Substitutions in a minibinder against PilZ

The target was the bacterial pilus assembly protein PilZ.

Target sequence: MEKRGKKRVLKRLSVRFGTQKPDHTAFTHDLSSTGIFLKTTTVFSPNTRLQIELTLPDDKVIHVRGIVMWAKRIPPAFNRVIQKHGMGIHLLDIPDEYKRLIERLHL

Starting minibinder: QPVTKKELKDIVEEIYKDTLKDVKKNLDPKKKEDLAAFNALINYLTKEAYSNLEGKGGKFAKRPENKEEKIKEIKEIILEIYDEQ

This is the structural model for those sequences.
Amino acid sequence: MEKRGKKRVLKRLSVRFGTQKPDHTAFTHDLSSTGIFLKTTTVFSPNTRLQIELTLPDDKVIHVRGIVMWAKRIPPAFNRVIQKHGMGIHLLDIPDEYKRLIERLHL
Amino acid sequence: QPVTKKELKDIVEEIYKDTLKDVKKNLDPKKKEDLAAFNALINYLTKEAYSNLEGKGGKFAKRPENKEEKIKEIKEIILEIYDEQ
């Protein structure tokens, strides 16, 4: 049974993130109405809460909190095989600017 | 309420379907030179999937006493998803 929450669109946006300070950088791989996939080698365990600064296409930076839903790492011997590493993040208290972006992407 | 195999497969698929596509694109377990790497990678992904599911809480977090059984079940599911690609 599909639902809007599972629909994702490929969109690469600049992100800063961290547990206390958003001092790590990455790019999104895809977005949904309630989540992002961060493509990064810097991953945290599931249920970790993150502070996120997301740079929108118009260069506006928004702040949002998230929870790590899953983490995928690159095993050292398989870095030529696995390209989908990073974190799936569920967003909390989603700002209106993010909702408007999702609407423009038809999600 | 116990987690069903379908529910478990849906969660694993959500997390790992794209990763398993990468595995299928790059390794062929029918080739002798790839088999050991394939098995090692499947085992790695199985353990990682277990860790991700344990961290989510809820249905899966309630079953630590069956860890080895759950790992075997997850491996079977990962291989099913891989074969379906």

All structures and binding effects described here were computed, and none was measured.

The first mutant, V23R+Y44T+N52Q, scored far below the starting design. In the original binder, Tyr44 had rested on target Pro75, while Asn52 had lain against target Trp70 and hydrogen-bonded to the backbone of Ala71. Binder Val23 had only grazed the target. The mutant could not be placed reliably, so the cause of the loss remained unclear.

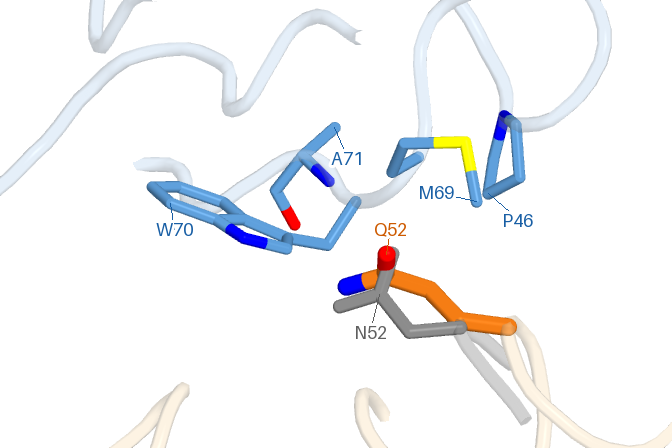
N52Q overlaid on the earlier pose near target Pro46, Met69, Trp70 and Ala71, with the old side chain gray, the new one orange and target residues blue. Here and below, any dashes link polar atoms that lie close in one sampled model; the description keeps to bonds found in a majority of the models.

I11A+T19D+K59I gave a predicted gain and became the current lead. In the binder's first helix, Thr19 had hydrogen-bonded to target Lys72; Asp19 formed a salt bridge with it and stayed against target Ile82. The salt bridge to target Lys84 also passed from binder Asp22 to Asp18. Positions 11 and 59 made no lasting contact, so pairing a carboxylate with Lys72 was the likeliest benefit, although it was not tested alone.

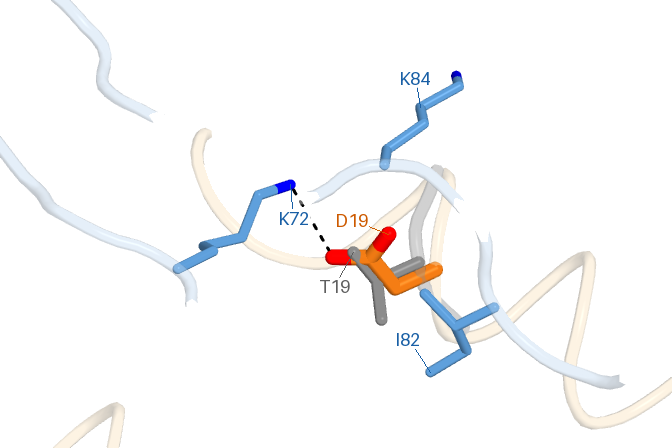
T19D beside target Lys72, Ile82 and Lys84.

K5R+A37L+E48S was predicted to strengthen binding and was carried forward as the current lead. In the binder's second helix, Ala37 had hardly reached target Phe78, whereas the longer Leu37 settled against it, as did binder Ala40 and Tyr44. Ser48 gave up the hydrogen bond from Glu48 to the backbone of target Arg73, and position 5 stayed off the interface. Better hydrophobic cover for Phe78 may have outweighed that lost bond.

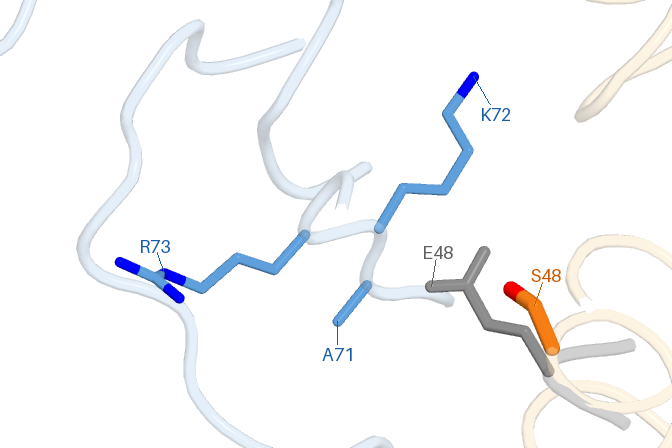
E48S beside target Ala71, Lys72 and Arg73.

N26P+Y44W+S48A brought a large predicted loss. Binder Trp44 spread over target Arg73, Ile74, Pro75 and Phe78 but lacked the hydrogen bond that Tyr44 had made to the Arg73 backbone. Ala48 had no stable contact. Pro26 touched target Val81, yet proline has no amide hydrogen and could have strained the first helix.

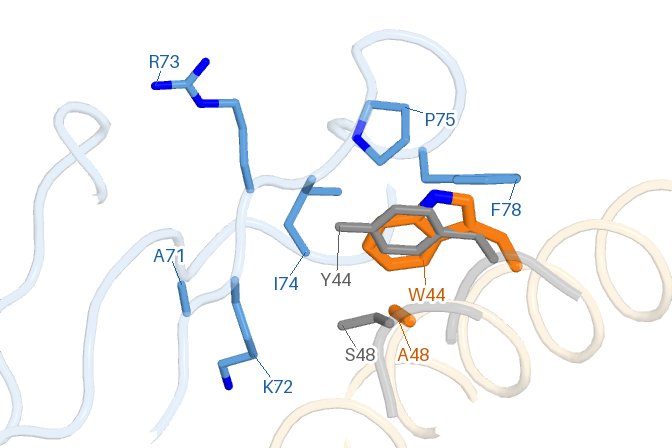
Y44W+S48A with target Lys72, Arg73, Ile74, Pro75 and Phe78.

N26I+L27F+A40T scored below the current lead. Binder Ile26 met target Val81 more fully than asparagine had, and Phe27, in the adjoining loop, kept leucine's contact with it. Thr40 still touched target Phe78, but binder Tyr44 no longer did. The branched threonine may have disturbed the fit around that ring, though its effect could not be separated from the others.

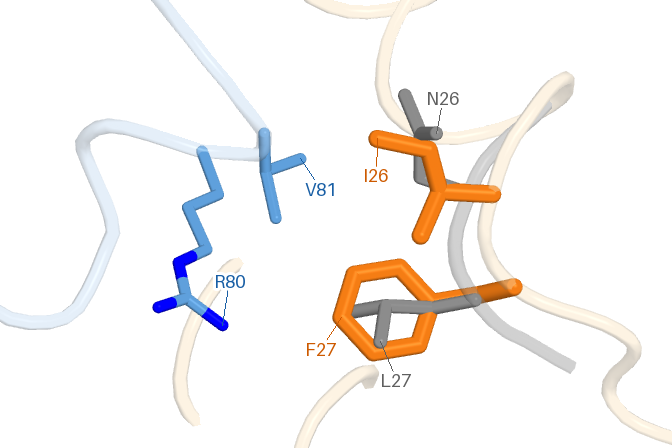
N26I+L27F near target Arg80 and Val81.

N26K+L27F was predicted to weaken binding. Binder Lys26 gained hydrogen bonding to target Arg80, but Phe27 lost leucine's hold on target Val81, and binder Leu41 also came away from that valine. The new polar contacts apparently did not repay the lost packing. Both mutants carrying Phe27 fell behind, suggesting that leucine suited this loop better.

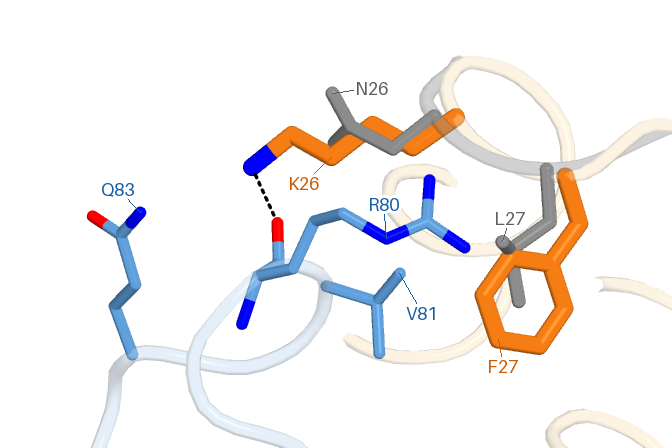
N26K+L27F near target Arg80, Val81 and Gln83.

L27Y+D34W+L37E was predicted to be very harmful. Binder Leu27 and Leu37 had covered target Val81 and Phe78, respectively, while Asp34 had just brushed target Arg80. No dependable model of the new complex emerged. A charge beside Phe78 was one plausible cost, and the added aromatic bulk was another.

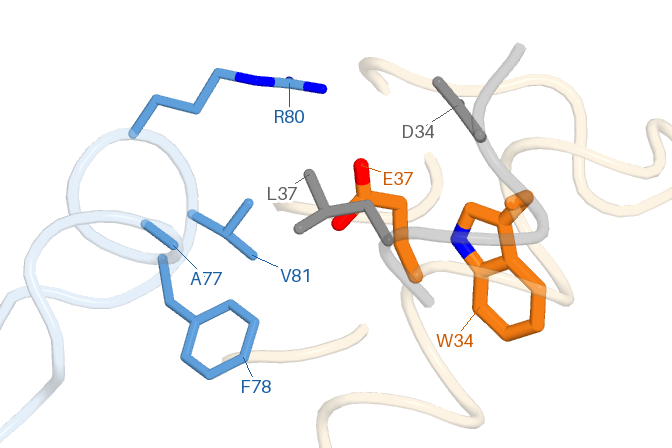
D34W+L37E overlaid on the earlier pose near target Ala77, Phe78, Arg80 and Val81.

I15M+N52W fell far below the current lead. Binder Trp52 kept the backbone hydrogen bond to target Ala71 and the contact with Trp70, and also reached Ser45 and Pro46. Binder Met15 retained target Trp70 and its own backbone bond to Lys72, but lost isoleucine's packing against that lysine. A wider footprint at position 52 was thus not enough for a predicted gain in this combination.

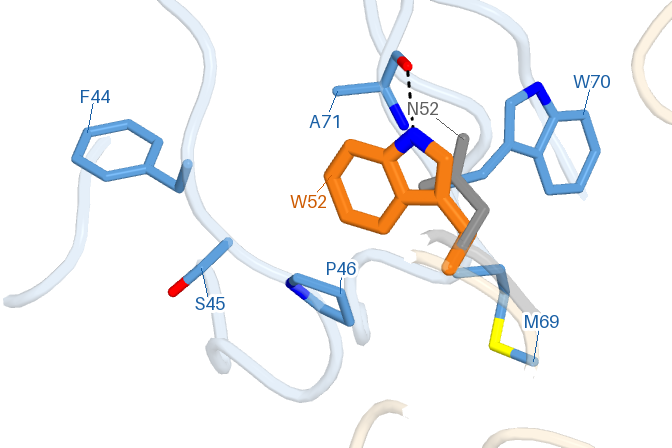
N52W among target Ser45, Pro46, Trp70 and Ala71.

For D19P+L37M+L41M, the predicted loss was large. Binder Asp19 had paired with target Lys72, and the leucines had together covered target Phe78, Val81 and Ile82. The mutant's placement was too uncertain to assign new contacts. Proline removed the charge and may have distorted the first helix, while the flexible methionines may have fitted less snugly.

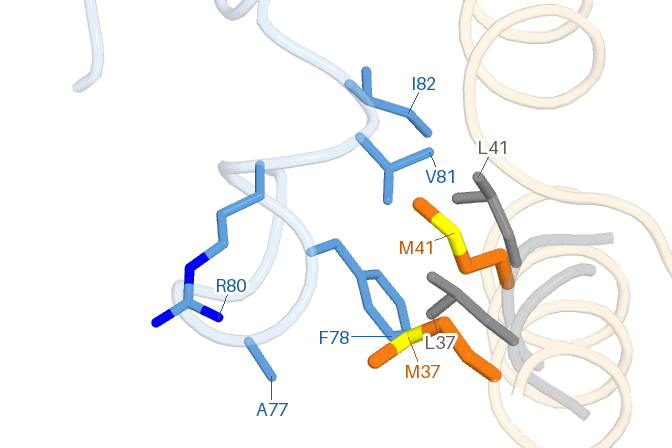
L37M+L41M near target Phe78, Val81 and Ile82.

D10M+I15M+A40V was predicted to weaken binding sharply. Binder Met10 only skimmed the target's amino terminus, and Val40 touched target Phe78 as alanine had. Met15 again failed to pack against target Lys72. This recurrence suggested that isoleucine's shape mattered, although I15M never appeared alone.

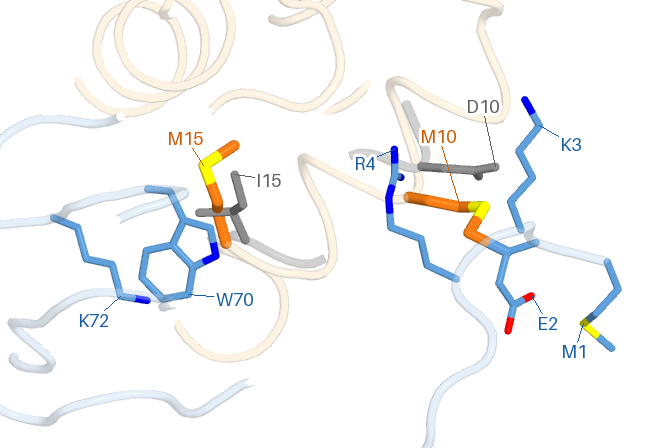
D10M+I15M with target Glu2, Lys3, Arg4, Trp70 and Lys72.

D10L+I15T+L41H also scored far below the current lead. Binder Thr15 and His41 kept the partners of the residues they replaced, and position 10 stayed clear of the target, so the contacts did not explain the result. Possibly the more polar side chains were costly to bury against target Trp70 and the hydrophobic patch around Phe78.

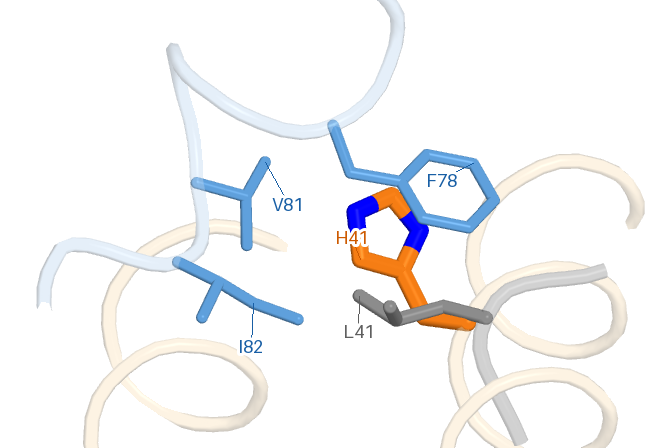
L41H facing target Phe78, Val81 and Ile82.

A large predicted loss followed D18E+L41Y. Binder Glu18, despite keeping its charge, lost the salt bridge from Asp18 to target Lys84. Tyr41 reached target Gln83 and hydrogen-bonded to it but left Ile82, which also lost contact with binder Asp19. Either the missing charge pair or the reduced cover on Ile82 could have been responsible.

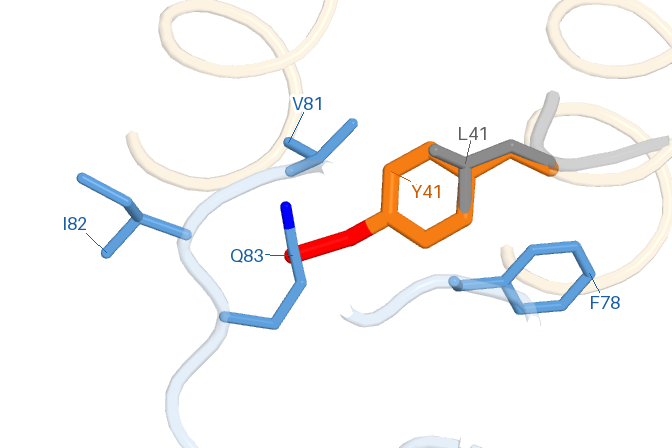
L41Y with target Phe78, Val81, Ile82 and Gln83.

D19N+D22N+L41M was predicted to be strongly harmful. Binder Asn19 offered target Lys72 a hydrogen bond in place of the salt bridge, Asn22 remained peripheral, and Met41 kept leucine's partners, although the binder shifted on the target. Because asparagine resembles aspartate in size, the loss of negative charge was a reasonable suspect.

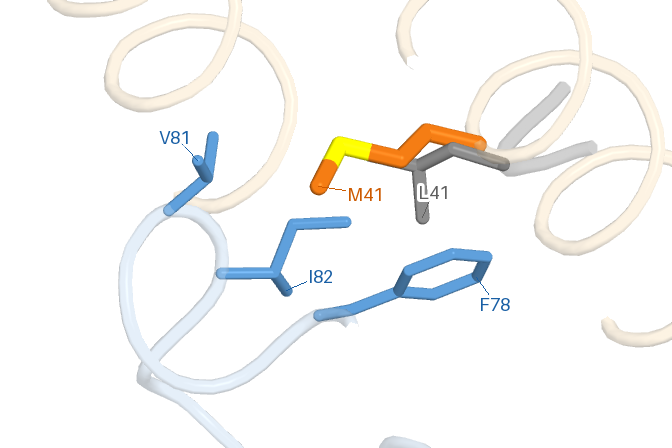
L41M beside target Phe78, Val81 and Ile82.

D19T+L37K produced a steep predicted loss. Returning binder position 19 to threonine reduced the salt bridge with target Lys72 to a hydrogen bond. Lys37 still lay against target Phe78, but it brought a charge near the ring, and binder Tyr44 lost contact there. The result was consistent with a preference for an acid at 19 and a nonpolar residue at 37, without separating the two.

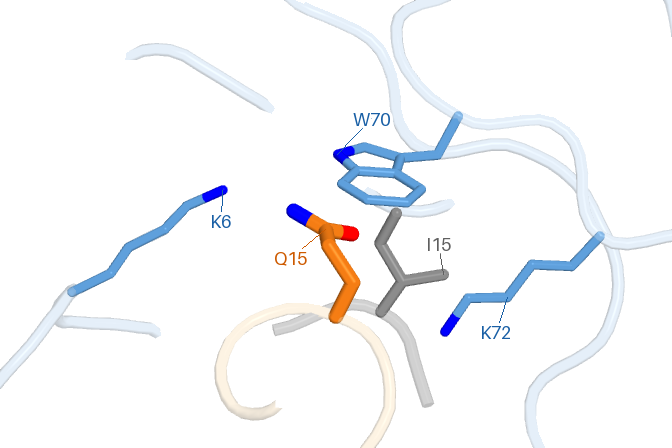
I15Q near target Lys6, Trp70 and Lys72.

I15Q+A40W scored far below the current lead. Binder Ile15 had nestled against target Trp70 and Lys72, and Ala40 had sat close to target Phe78. No trustworthy arrangement was found for the mutant. Glutamine may have been too polar for the former site, or tryptophan too bulky for the latter.

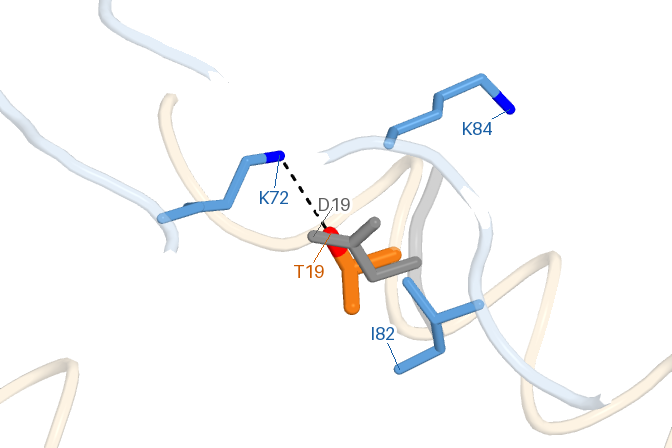
D19T near target Lys72, Ile82 and Lys84.

I15V+Y44Q+I59V was predicted to weaken binding greatly. The binder's shorter Val15 kept target Trp70 but lost both the packing and the backbone hydrogen bond with Lys72. Gln44 preserved tyrosine's contacts without its aromatic surface, and Val59 lost a glancing touch on target Met69. The retreat from Lys72 at position 15 was the most visible candidate for the loss.

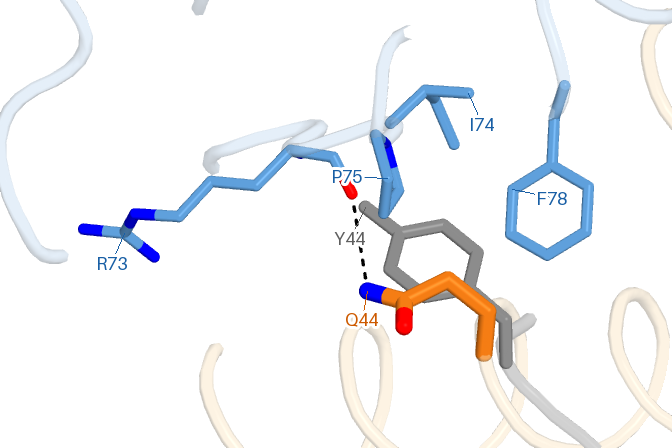
Y44Q with target Arg73, Ile74, Pro75 and Phe78.

Q1G+E54F yielded a predicted gain and became the current lead. Neither binder position held a lasting contact with the target before or after substitution, so direct contacts offered no explanation. An effect on the binder's own conformation was possible.

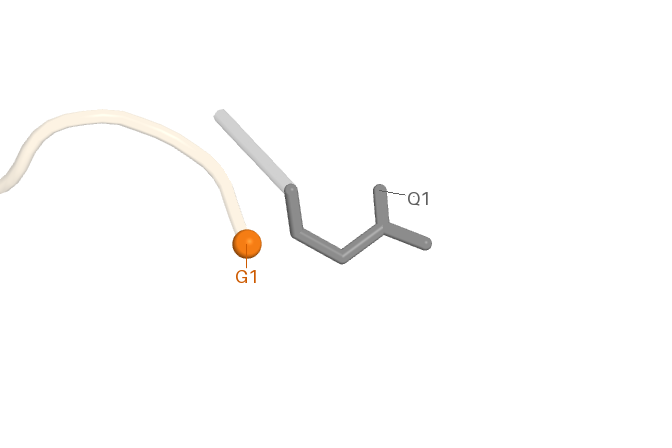
Q1G, with no target residue close enough to be drawn.

That mutant was the best design overall, scoring far above the start with a confidently predicted interface. It carried Q1G+K5R+I11A+T19D+A37L+E48S+E54F+K59I.

Final minibinder: GPVTRKELKDAVEEIYKDDLKDVKKNLDPKKKEDLALFNALINYLTKSAYSNLFGKGGIFAKRPENKEEKIKEIKEIILEIYDEQ

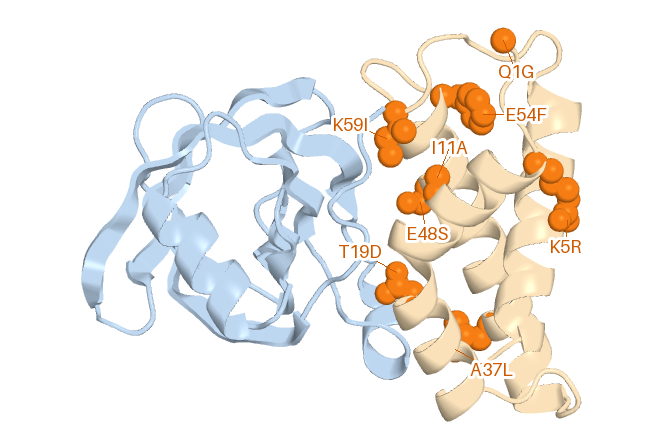
The final complex, with the target pale blue, the binder pale orange and side chains that differ from the start as orange spheres.

Around target Trp70 and Lys72, the predictions favored isoleucine at binder position 15 for packing and a backbone hydrogen bond, with aspartate at 19 for a salt bridge. An aspartate at 18 or 22 paired with target Lys84. Binder Tyr44 and Asn52 combined packing with hydrogen bonds to the target backbone at Arg73 and Ala71. Over target Phe78, Val81 and Ile82, the favored binder surface was nonpolar, with leucines at 27, 37 and 41 and a small alanine at 40.

The predictions disfavored mutants that put proline in the first helix, removed the charge at 19, replaced Ile15, Tyr44 or Asn52, or brought polar or bulky aromatic side chains into the leucine positions. Since substitutions always came in groups, each of these preferences remained an inference.